# Nanobody changes at the interface with a DUF1659 protein

The target, a DUF1659 domain-containing protein from the Terrabacteria group: MGKMQLLFSNEVTLDDNRSMRLEYKITENLKADSGEPYYGIQIAKYLGNNVEIDEIKGISYSKDKVEAIIKILYENVVTPISMVEIIDDLITLEAV

The starting binder, a 118-residue nanobody: EVQLQASGGGLVQPGGSLRLSCAASGITLDNYLMSWYRQAPGKQREVVATILPNGEKFYQDSVEGRFTISRDMAKNTVYLQMNSLKPEDTAVYFCNAKNLRNAALRYWGQGTQVTVSS

Nothing here comes from a binding experiment: every structure and outcome is a prediction. Numbering is sequential along each chain, with no antibody scheme.

The site spans target residues 72 to 95, a mostly helical stretch broken by a loop from Val77 to Thr79. The binder's CDR2 lies against target Ile72, Asn76, Leu90 and Leu93, while CDR1 reaches Ile86. CDR3 runs along the target loop and Ser82 and meets the acidic Glu85 and Asp89. Each mutant is compared with its parent, the best design up to that point.

## Contacts with target Asn76, Glu85 and Ile86

The first mutant combines L33R and R106Q. In the parent, binder Leu33 packs on target Ile86, and binder Arg106 forms a salt bridge with target Glu85. Predicted affinity decreases sharply, and no reliable complex emerges. A charge beside nonpolar Ile86 or the loss of the ion pair could be responsible, and this mutant cannot separate them.

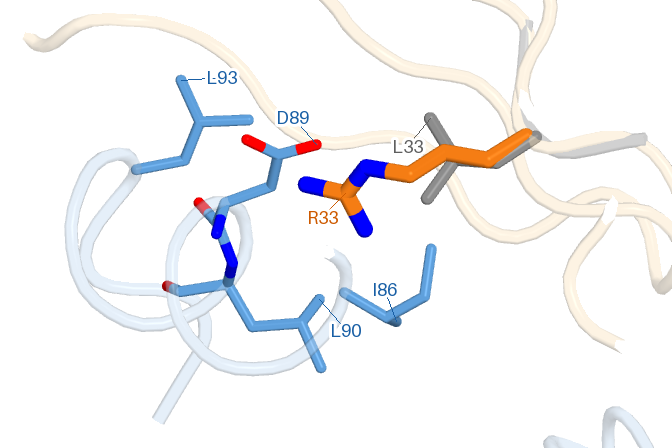
L33R overlaid on the parent's pose near target Ile86, Asp89, Leu90 and Leu93, with the old side chain gray, the new one orange and target residues blue. Dashes in these pictures mark polar contacts in a single prediction; the discussion ignores those that don't recur across predictions.

L52G and R106K alter the binder leucine that rests on target Asn76 and the arginine paired with target Glu85. The mutant is far inferior by the score, and its placement is uncertain. Lysine keeps the positive charge, whereas glycine removes a whole side chain. Lost packing at 52 is therefore a plausible cause, though it is not isolated.

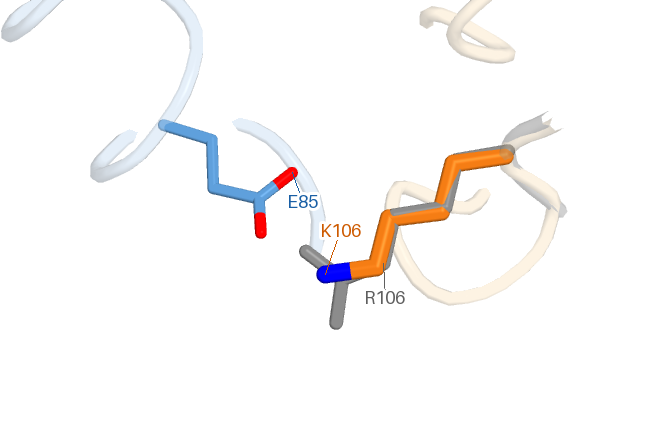
R106K overlaid on the parent's pose beside target Glu85.

L52P and N54D replace two CDR2 residues that pack on target Asn76, with Asn54 also making a backbone hydrogen bond there. A large decrease in predicted affinity follows, without a dependable pose. Proline may distort the loop, and aspartate adds negative charge near target Glu75.

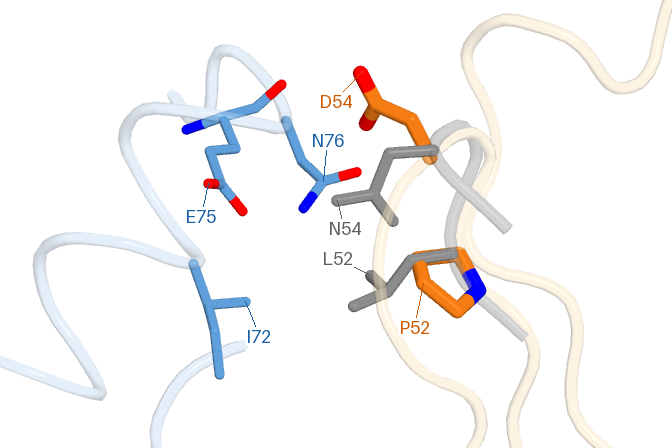
L52P and N54D overlaid on the parent's pose near target Ile72, Glu75 and Asn76.

L52E changes only the binder leucine lying against target Asn76. Predicted affinity decreases steeply, and the binding mode is unresolved. The target's Ile72 and Leu90 are nearby, so a carboxylate here probably gives up water without finding a compensating partner.

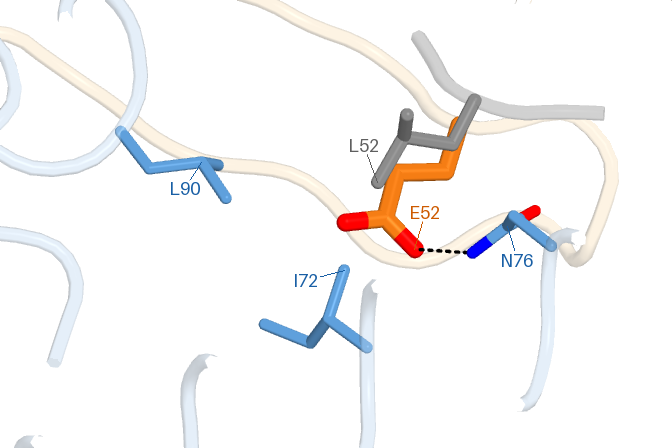
L52E with target Ile72, Asn76 and Leu90.

L33N is paired with Y59N. Binder Leu33 packs on target Ile86, while Tyr59 only grazes target Leu93. By the score, this mutant is inferior. Both asparagines keep those contacts, but binder Asn102 loses its backbone hydrogen bond to target Ser82, despite added packing elsewhere. A small amide may be a poorer partner for Ile86 than leucine, although either change could contribute.

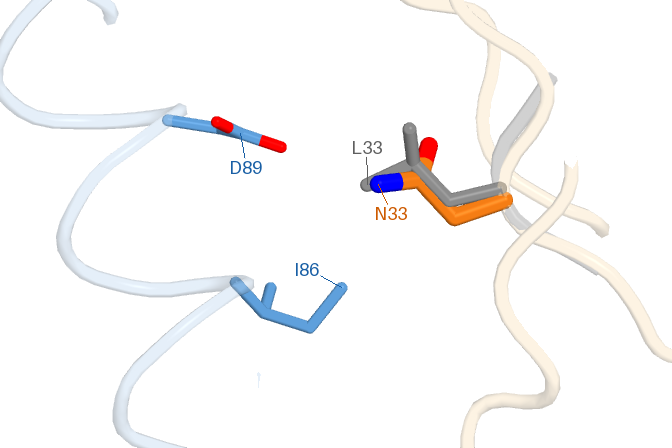
L33N with target Ile86 and Asp89.

## The target's nonpolar patch and the helix around Ser82

F58Y and R106P affect opposite sides of the site. Binder Phe58 covers target Ile72, Leu90, Leu93 and Ala95, and Arg106 pairs with target Glu85. Predicted affinity is essentially unchanged, so the parent stays. Tyr58 retains the same partners, while Pro106 scarcely reaches Glu85. Binder Arg101 gains a hydrogen bond to the target's Val77 backbone, and Ala103 shifts from target Ser82 to Ile81. The salt bridge at 106 appears dispensable in this setting.

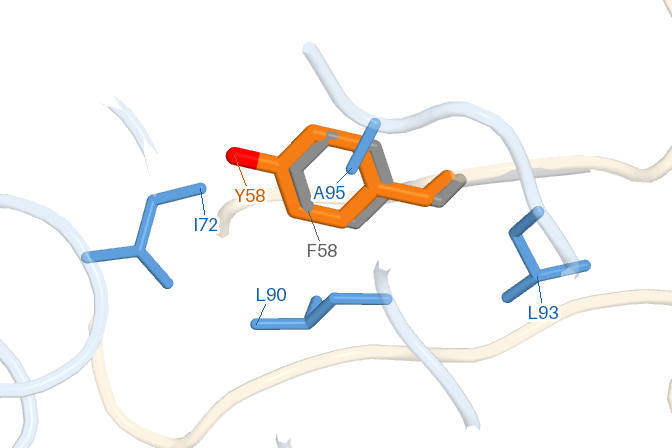
F58Y with target Ile72, Leu90, Leu93 and Ala95.

The next mutant joins E56L to F58Y. Binder Glu56 sits close to the like-charged target Glu75, and Phe58 lies on the nonpolar patch. Predicted affinity decreases. Leu56 removes the apparent repulsion but makes little contact with Glu75, and Tyr58 no longer reaches target Ile72. Any electrostatic relief seems too small to offset the cost of this pair.

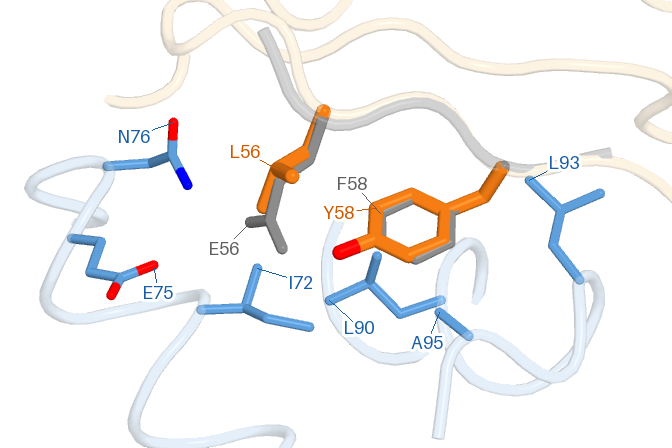
E56L and F58Y with target Ile72, Glu75, Asn76, Leu90 and Leu93.

A103P replaces a CDR3 alanine that packs on target Ser82 and hydrogen-bonds to it through the backbone. The result is inferior by the score. Pro103 packs on target Ile81 and Ser82, but the hydrogen bond disappears. Proline has no backbone NH to donate, which likely explains the loss.

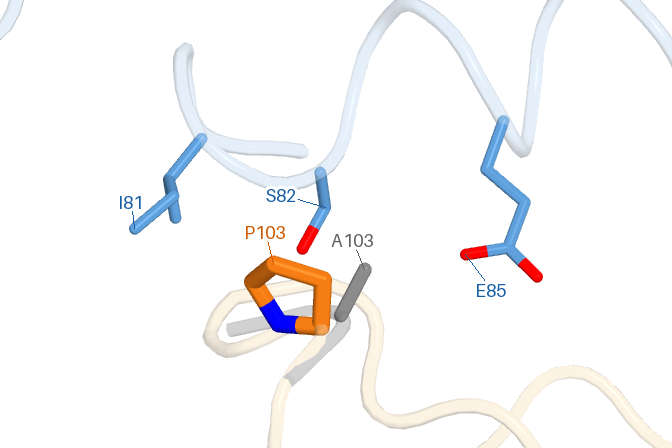
A103P with target Ile81, Ser82 and Glu85.

L33M and R106Q alter the binder's packing on target Ile86 and its salt bridge to target Glu85. Predicted affinity increases, and both changes pass into the new parent. Met33 reaches target Asp89 as well as Ile86, and Gln106 hydrogen-bonds to Glu85. Binder Arg101 adds a bond to the target's Val77 backbone, and Ala103 gains packing on Glu85.

This mutant differs from the first only at position 33, so methionine is clearly preferred to arginine there, probably because it is flexible and uncharged. How the gain over the starting design divides between L33M and R106Q is unknown.

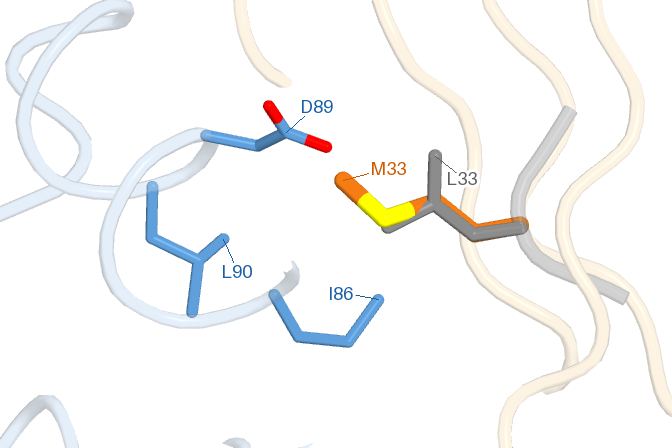
L33M with target Ile86, Asp89 and Leu90.

P53Q and F58T replace a binder proline at the fringe of target Asn76 and the ring covering the nonpolar patch. The mutant is about level with the parent by the score and is not kept. Thr58 touches only target Leu93, and binder Lys98 loses a salt bridge to target Glu85. However, Gln53 makes a backbone hydrogen bond to Asn76, binder Tyr37 bonds to target Asp89, and binder Glu56 packs on target Ile72. These gains may balance the losses.

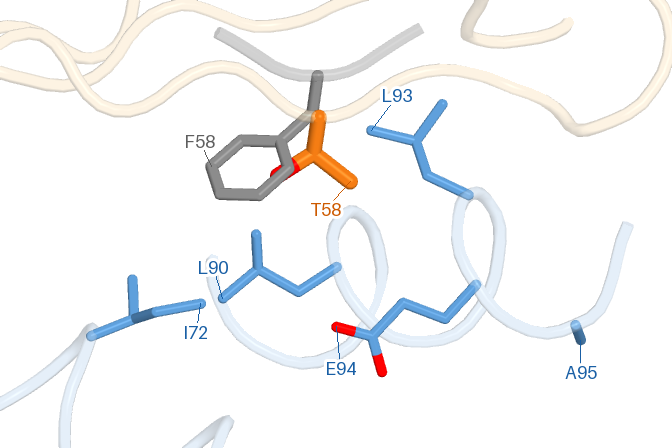
F58T with target Ile72, Leu90, Leu93, Glu94 and Ala95.

## CDR2 and CDR3 around the target loop

L52T comes with K98R. Binder Leu52 packs on target Asn76, while Lys98 packs on target Glu85 and Ile86 and forms salt bridges with both Glu85 and Asp89. Predicted affinity decreases greatly. Thr52 still meets Asn76, but Arg98 keeps only the Glu85 bridge. Although some contacts appear elsewhere, binder Met33 leaves Asp89, and the hydrogen bonds from binder Asn54 to target Glu75 and from Arg101 to Asn76 are lost. The bulkier cation, the shorter residue at 52, or both may unsettle the fit.

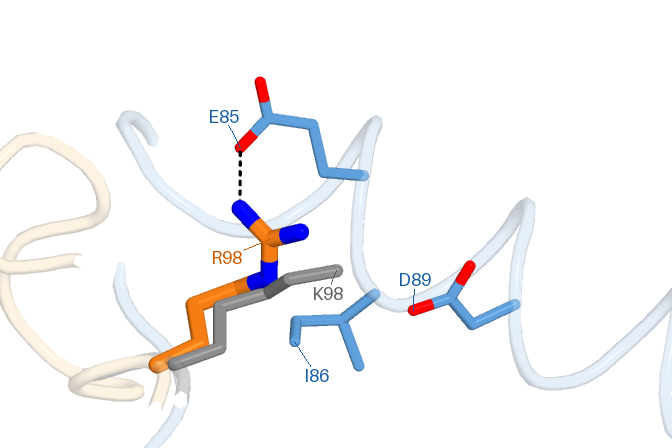
K98R with target Glu85, Ile86 and Asp89.

F58R and R101I change the ring on the nonpolar patch and a CDR3 arginine that packs on target Val77 and Thr79 and hydrogen-bonds to the backbone of Asn76 and Val77. The mutant is far inferior by the score and has no trustworthy pose. It puts a charge on a hydrophobic surface and removes side-chain donors from a polar one, and either could be costly.

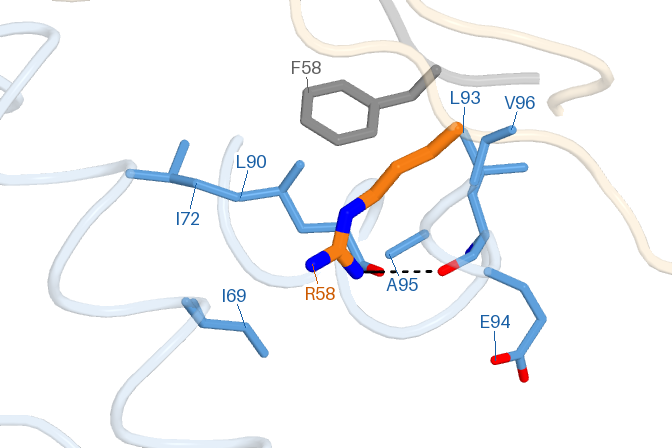
F58R with target Ile69, Ile72, Leu90, Leu93 and Ala95.

L52V shortens the binder side chain resting on target Asn76. Predicted affinity decreases. Val52 keeps that contact and binder Tyr37 gains a bond to target Asp89, but Arg101 loses its bonds to the target's Asn76 and Val77 backbone. Nonpolar character alone is evidently insufficient, and leucine's length and shape may help align both binder loops.

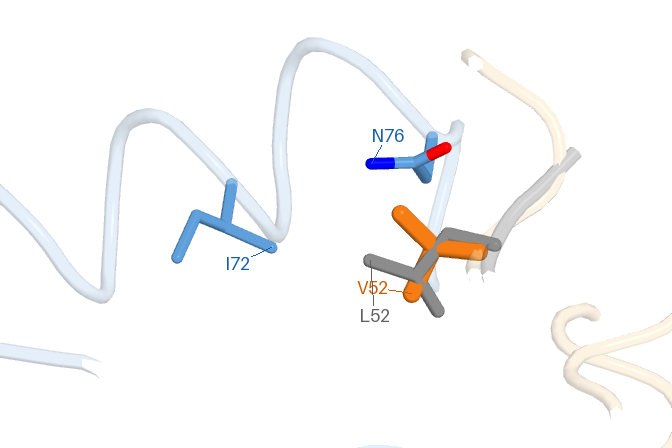
L52V with target Ile72 and Asn76.

L100Y enlarges a CDR3 leucine that packs on target Val78 and Ile86 and makes backbone hydrogen bonds with Thr79 and Ser82. The decrease in predicted affinity is large. Tyr100 lies on target Asn76 and Val77 instead and keeps only the Ser82 bond. Binder Lys98 loses its Glu85 salt bridge and Ile86 packing, and Asn54 loses its bond to Glu75. The ring seems too large for this space, disturbing its neighbors.

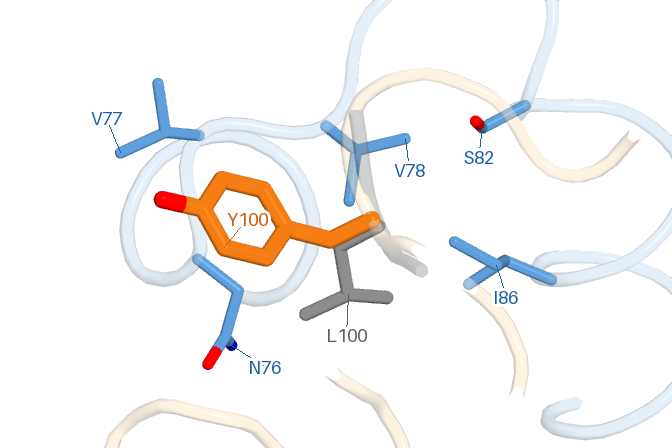
L100Y with target Asn76, Val77, Val78, Ser82 and Ile86.

K57T and R101Q change a binder lysine with no persistent target contact and the arginine that bonds to the target's Asn76 and Val77 backbone. This mutant is superior by the score and becomes the parent, with both changes. Thr57 also stays clear of the target. Gln101 preserves the hydrogen bonds and the Thr79 contacts, but no longer packs on Val77. A neutral amide thus appears sufficient here, though the contacts do not explain the gain or assign it to one change.

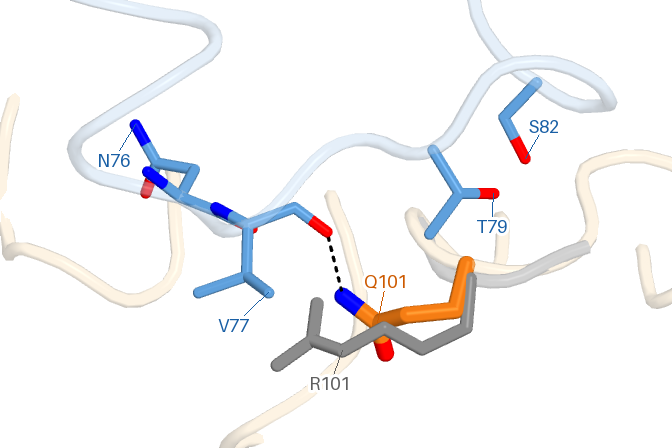
R101Q with target Asn76, Val77, Thr79 and Ser82.

## Side-chain size along the target helices

A103M extends the binder alanine that packs on target Ser82 and Glu85 and makes a backbone hydrogen bond to Ser82. Predicted affinity decreases. Met103 retains all of these contacts, but binder Gln106 loses its hydrogen bond to Glu85. The longer side chain may crowd that glutamate without finding a new partner of its own.

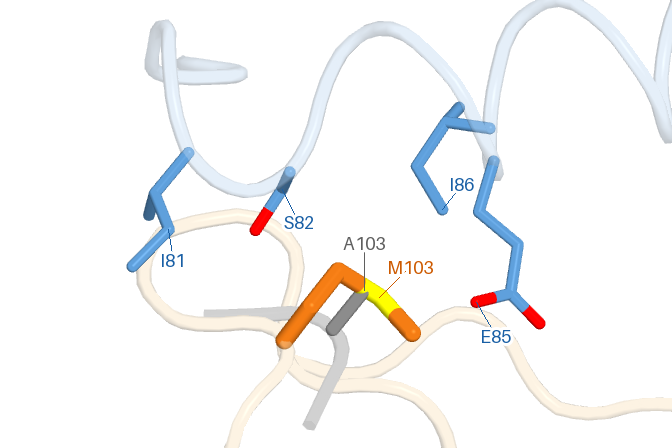
A103M with target Ile81, Ser82, Glu85 and Ile86.

F58Y, now made alone, adds a hydroxyl to the binder ring covering target Ile72, Leu90, Leu93 and Ala95. The score places it as inferior to the parent. Tyr58 loses Leu90, and binder Asn54 stops packing on target Asn76. The hydroxyl probably shifts the ring on the patch, although the earlier neutral result with R106P suggests that the cost depends on context.

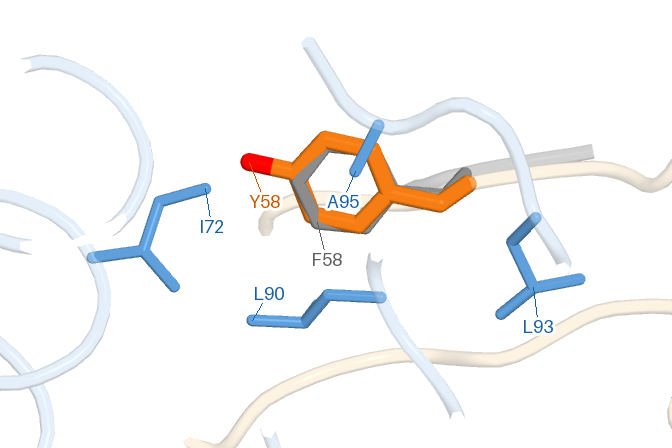
F58Y with target Ile72, Leu90, Leu93 and Ala95.

K98G removes the binder side chain that packs on target Glu85 and Ile86 and bridges Glu85 and Asp89. Predicted affinity decreases drastically, and no convincing complex is obtained. Both ion pairs and the packing are necessarily gone, and glycine may also loosen the base of CDR3.

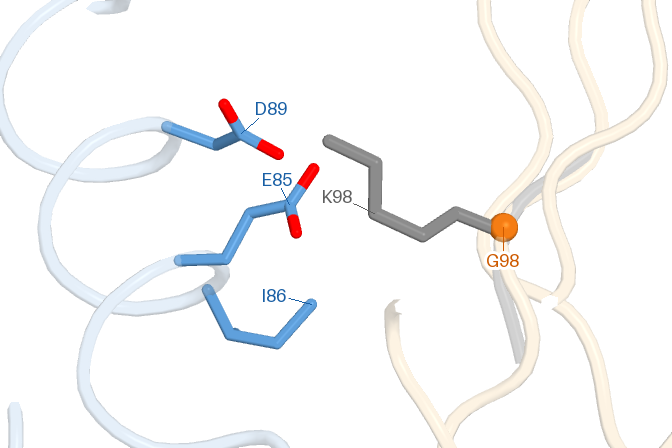
K98G overlaid on the parent's pose near target Glu85, Ile86 and Asp89.

P53G replaces the CDR2 proline, which in this parent packs on target Asn76. Predicted affinity increases, and the change is kept. Gly53 makes a backbone hydrogen bond to Asn76, as Gln53 did earlier, so removing proline probably frees the main chain to engage the target. Binder Leu100 moves onto Asn76 and away from target Val78 and Ile86, suggesting that those two contacts are not essential.

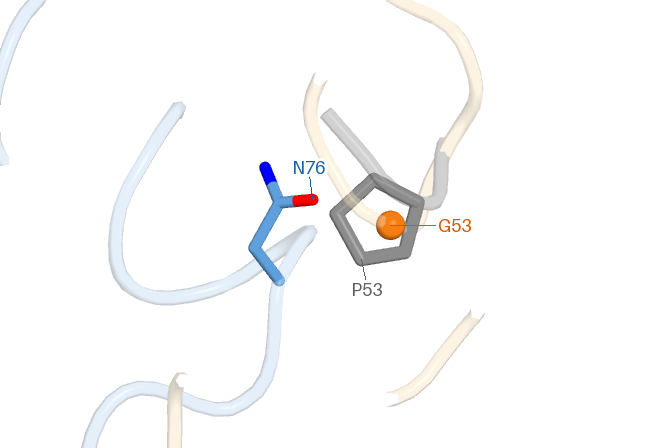
P53G with target Asn76.

## The resulting design

The best design carries L33M, P53G, K57T, R101Q and R106Q. It is far superior to the starting nanobody by the score, and its interface is modelled with confidence.

Its sequence: EVQLQASGGGLVQPGGSLRLSCAASGITLDNYMMSWYRQAPGKQREVVATILGNGETFYQDSVEGRFTISRDMAKNTVYLQMNSLKPEDTAVYFCNAKNLQNAALQYWGQGTQVTVSS

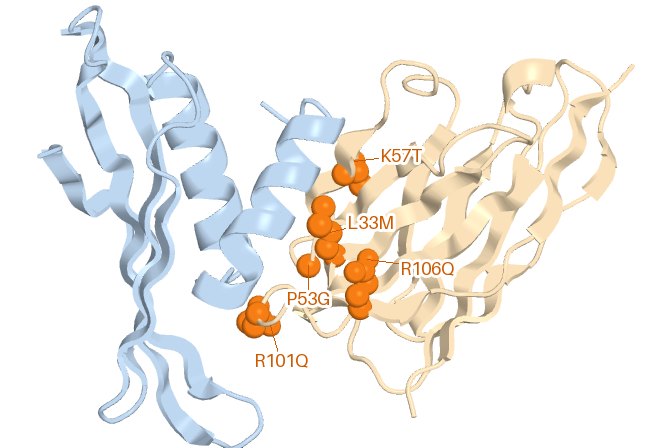
The whole final complex, with the target pale blue, the binder pale orange and side chains that differ from the start as orange spheres.

## What the target asks of a binder

Around target Asn76, the predictions favor leucine at binder position 52, followed by a glycine whose backbone can form a hydrogen bond. Binder Asn54 is retained beside them and bonds to target Glu75 and Asn76. Every mutant that replaces Leu52 has lower predicted affinity, including the single changes to glutamate and valine. On the patch of target Ile72, Leu90, Leu93 and Ala95, phenylalanine at 58 is the best-supported choice, with tyrosine and threonine breaking even only alongside other changes.

At the target's acidic helix, the predictions favor Lys98, which reaches both Glu85 and Asp89, and an uncharged, flexible methionine at 33. Positive charge is not needed throughout, since glutamine serves at both 101 and 106. Binder residues 99 to 103 supply backbone hydrogen bonds to target Thr79 and Ser82, with leucine preferred at 100, a hydrogen-bonding side chain retained at 101 and a small alanine preferred at 103.

The predictions argue against arginine at 33, a shorter or acidic residue at 52, glycine at 98, tyrosine at 100, and proline or methionine at 103.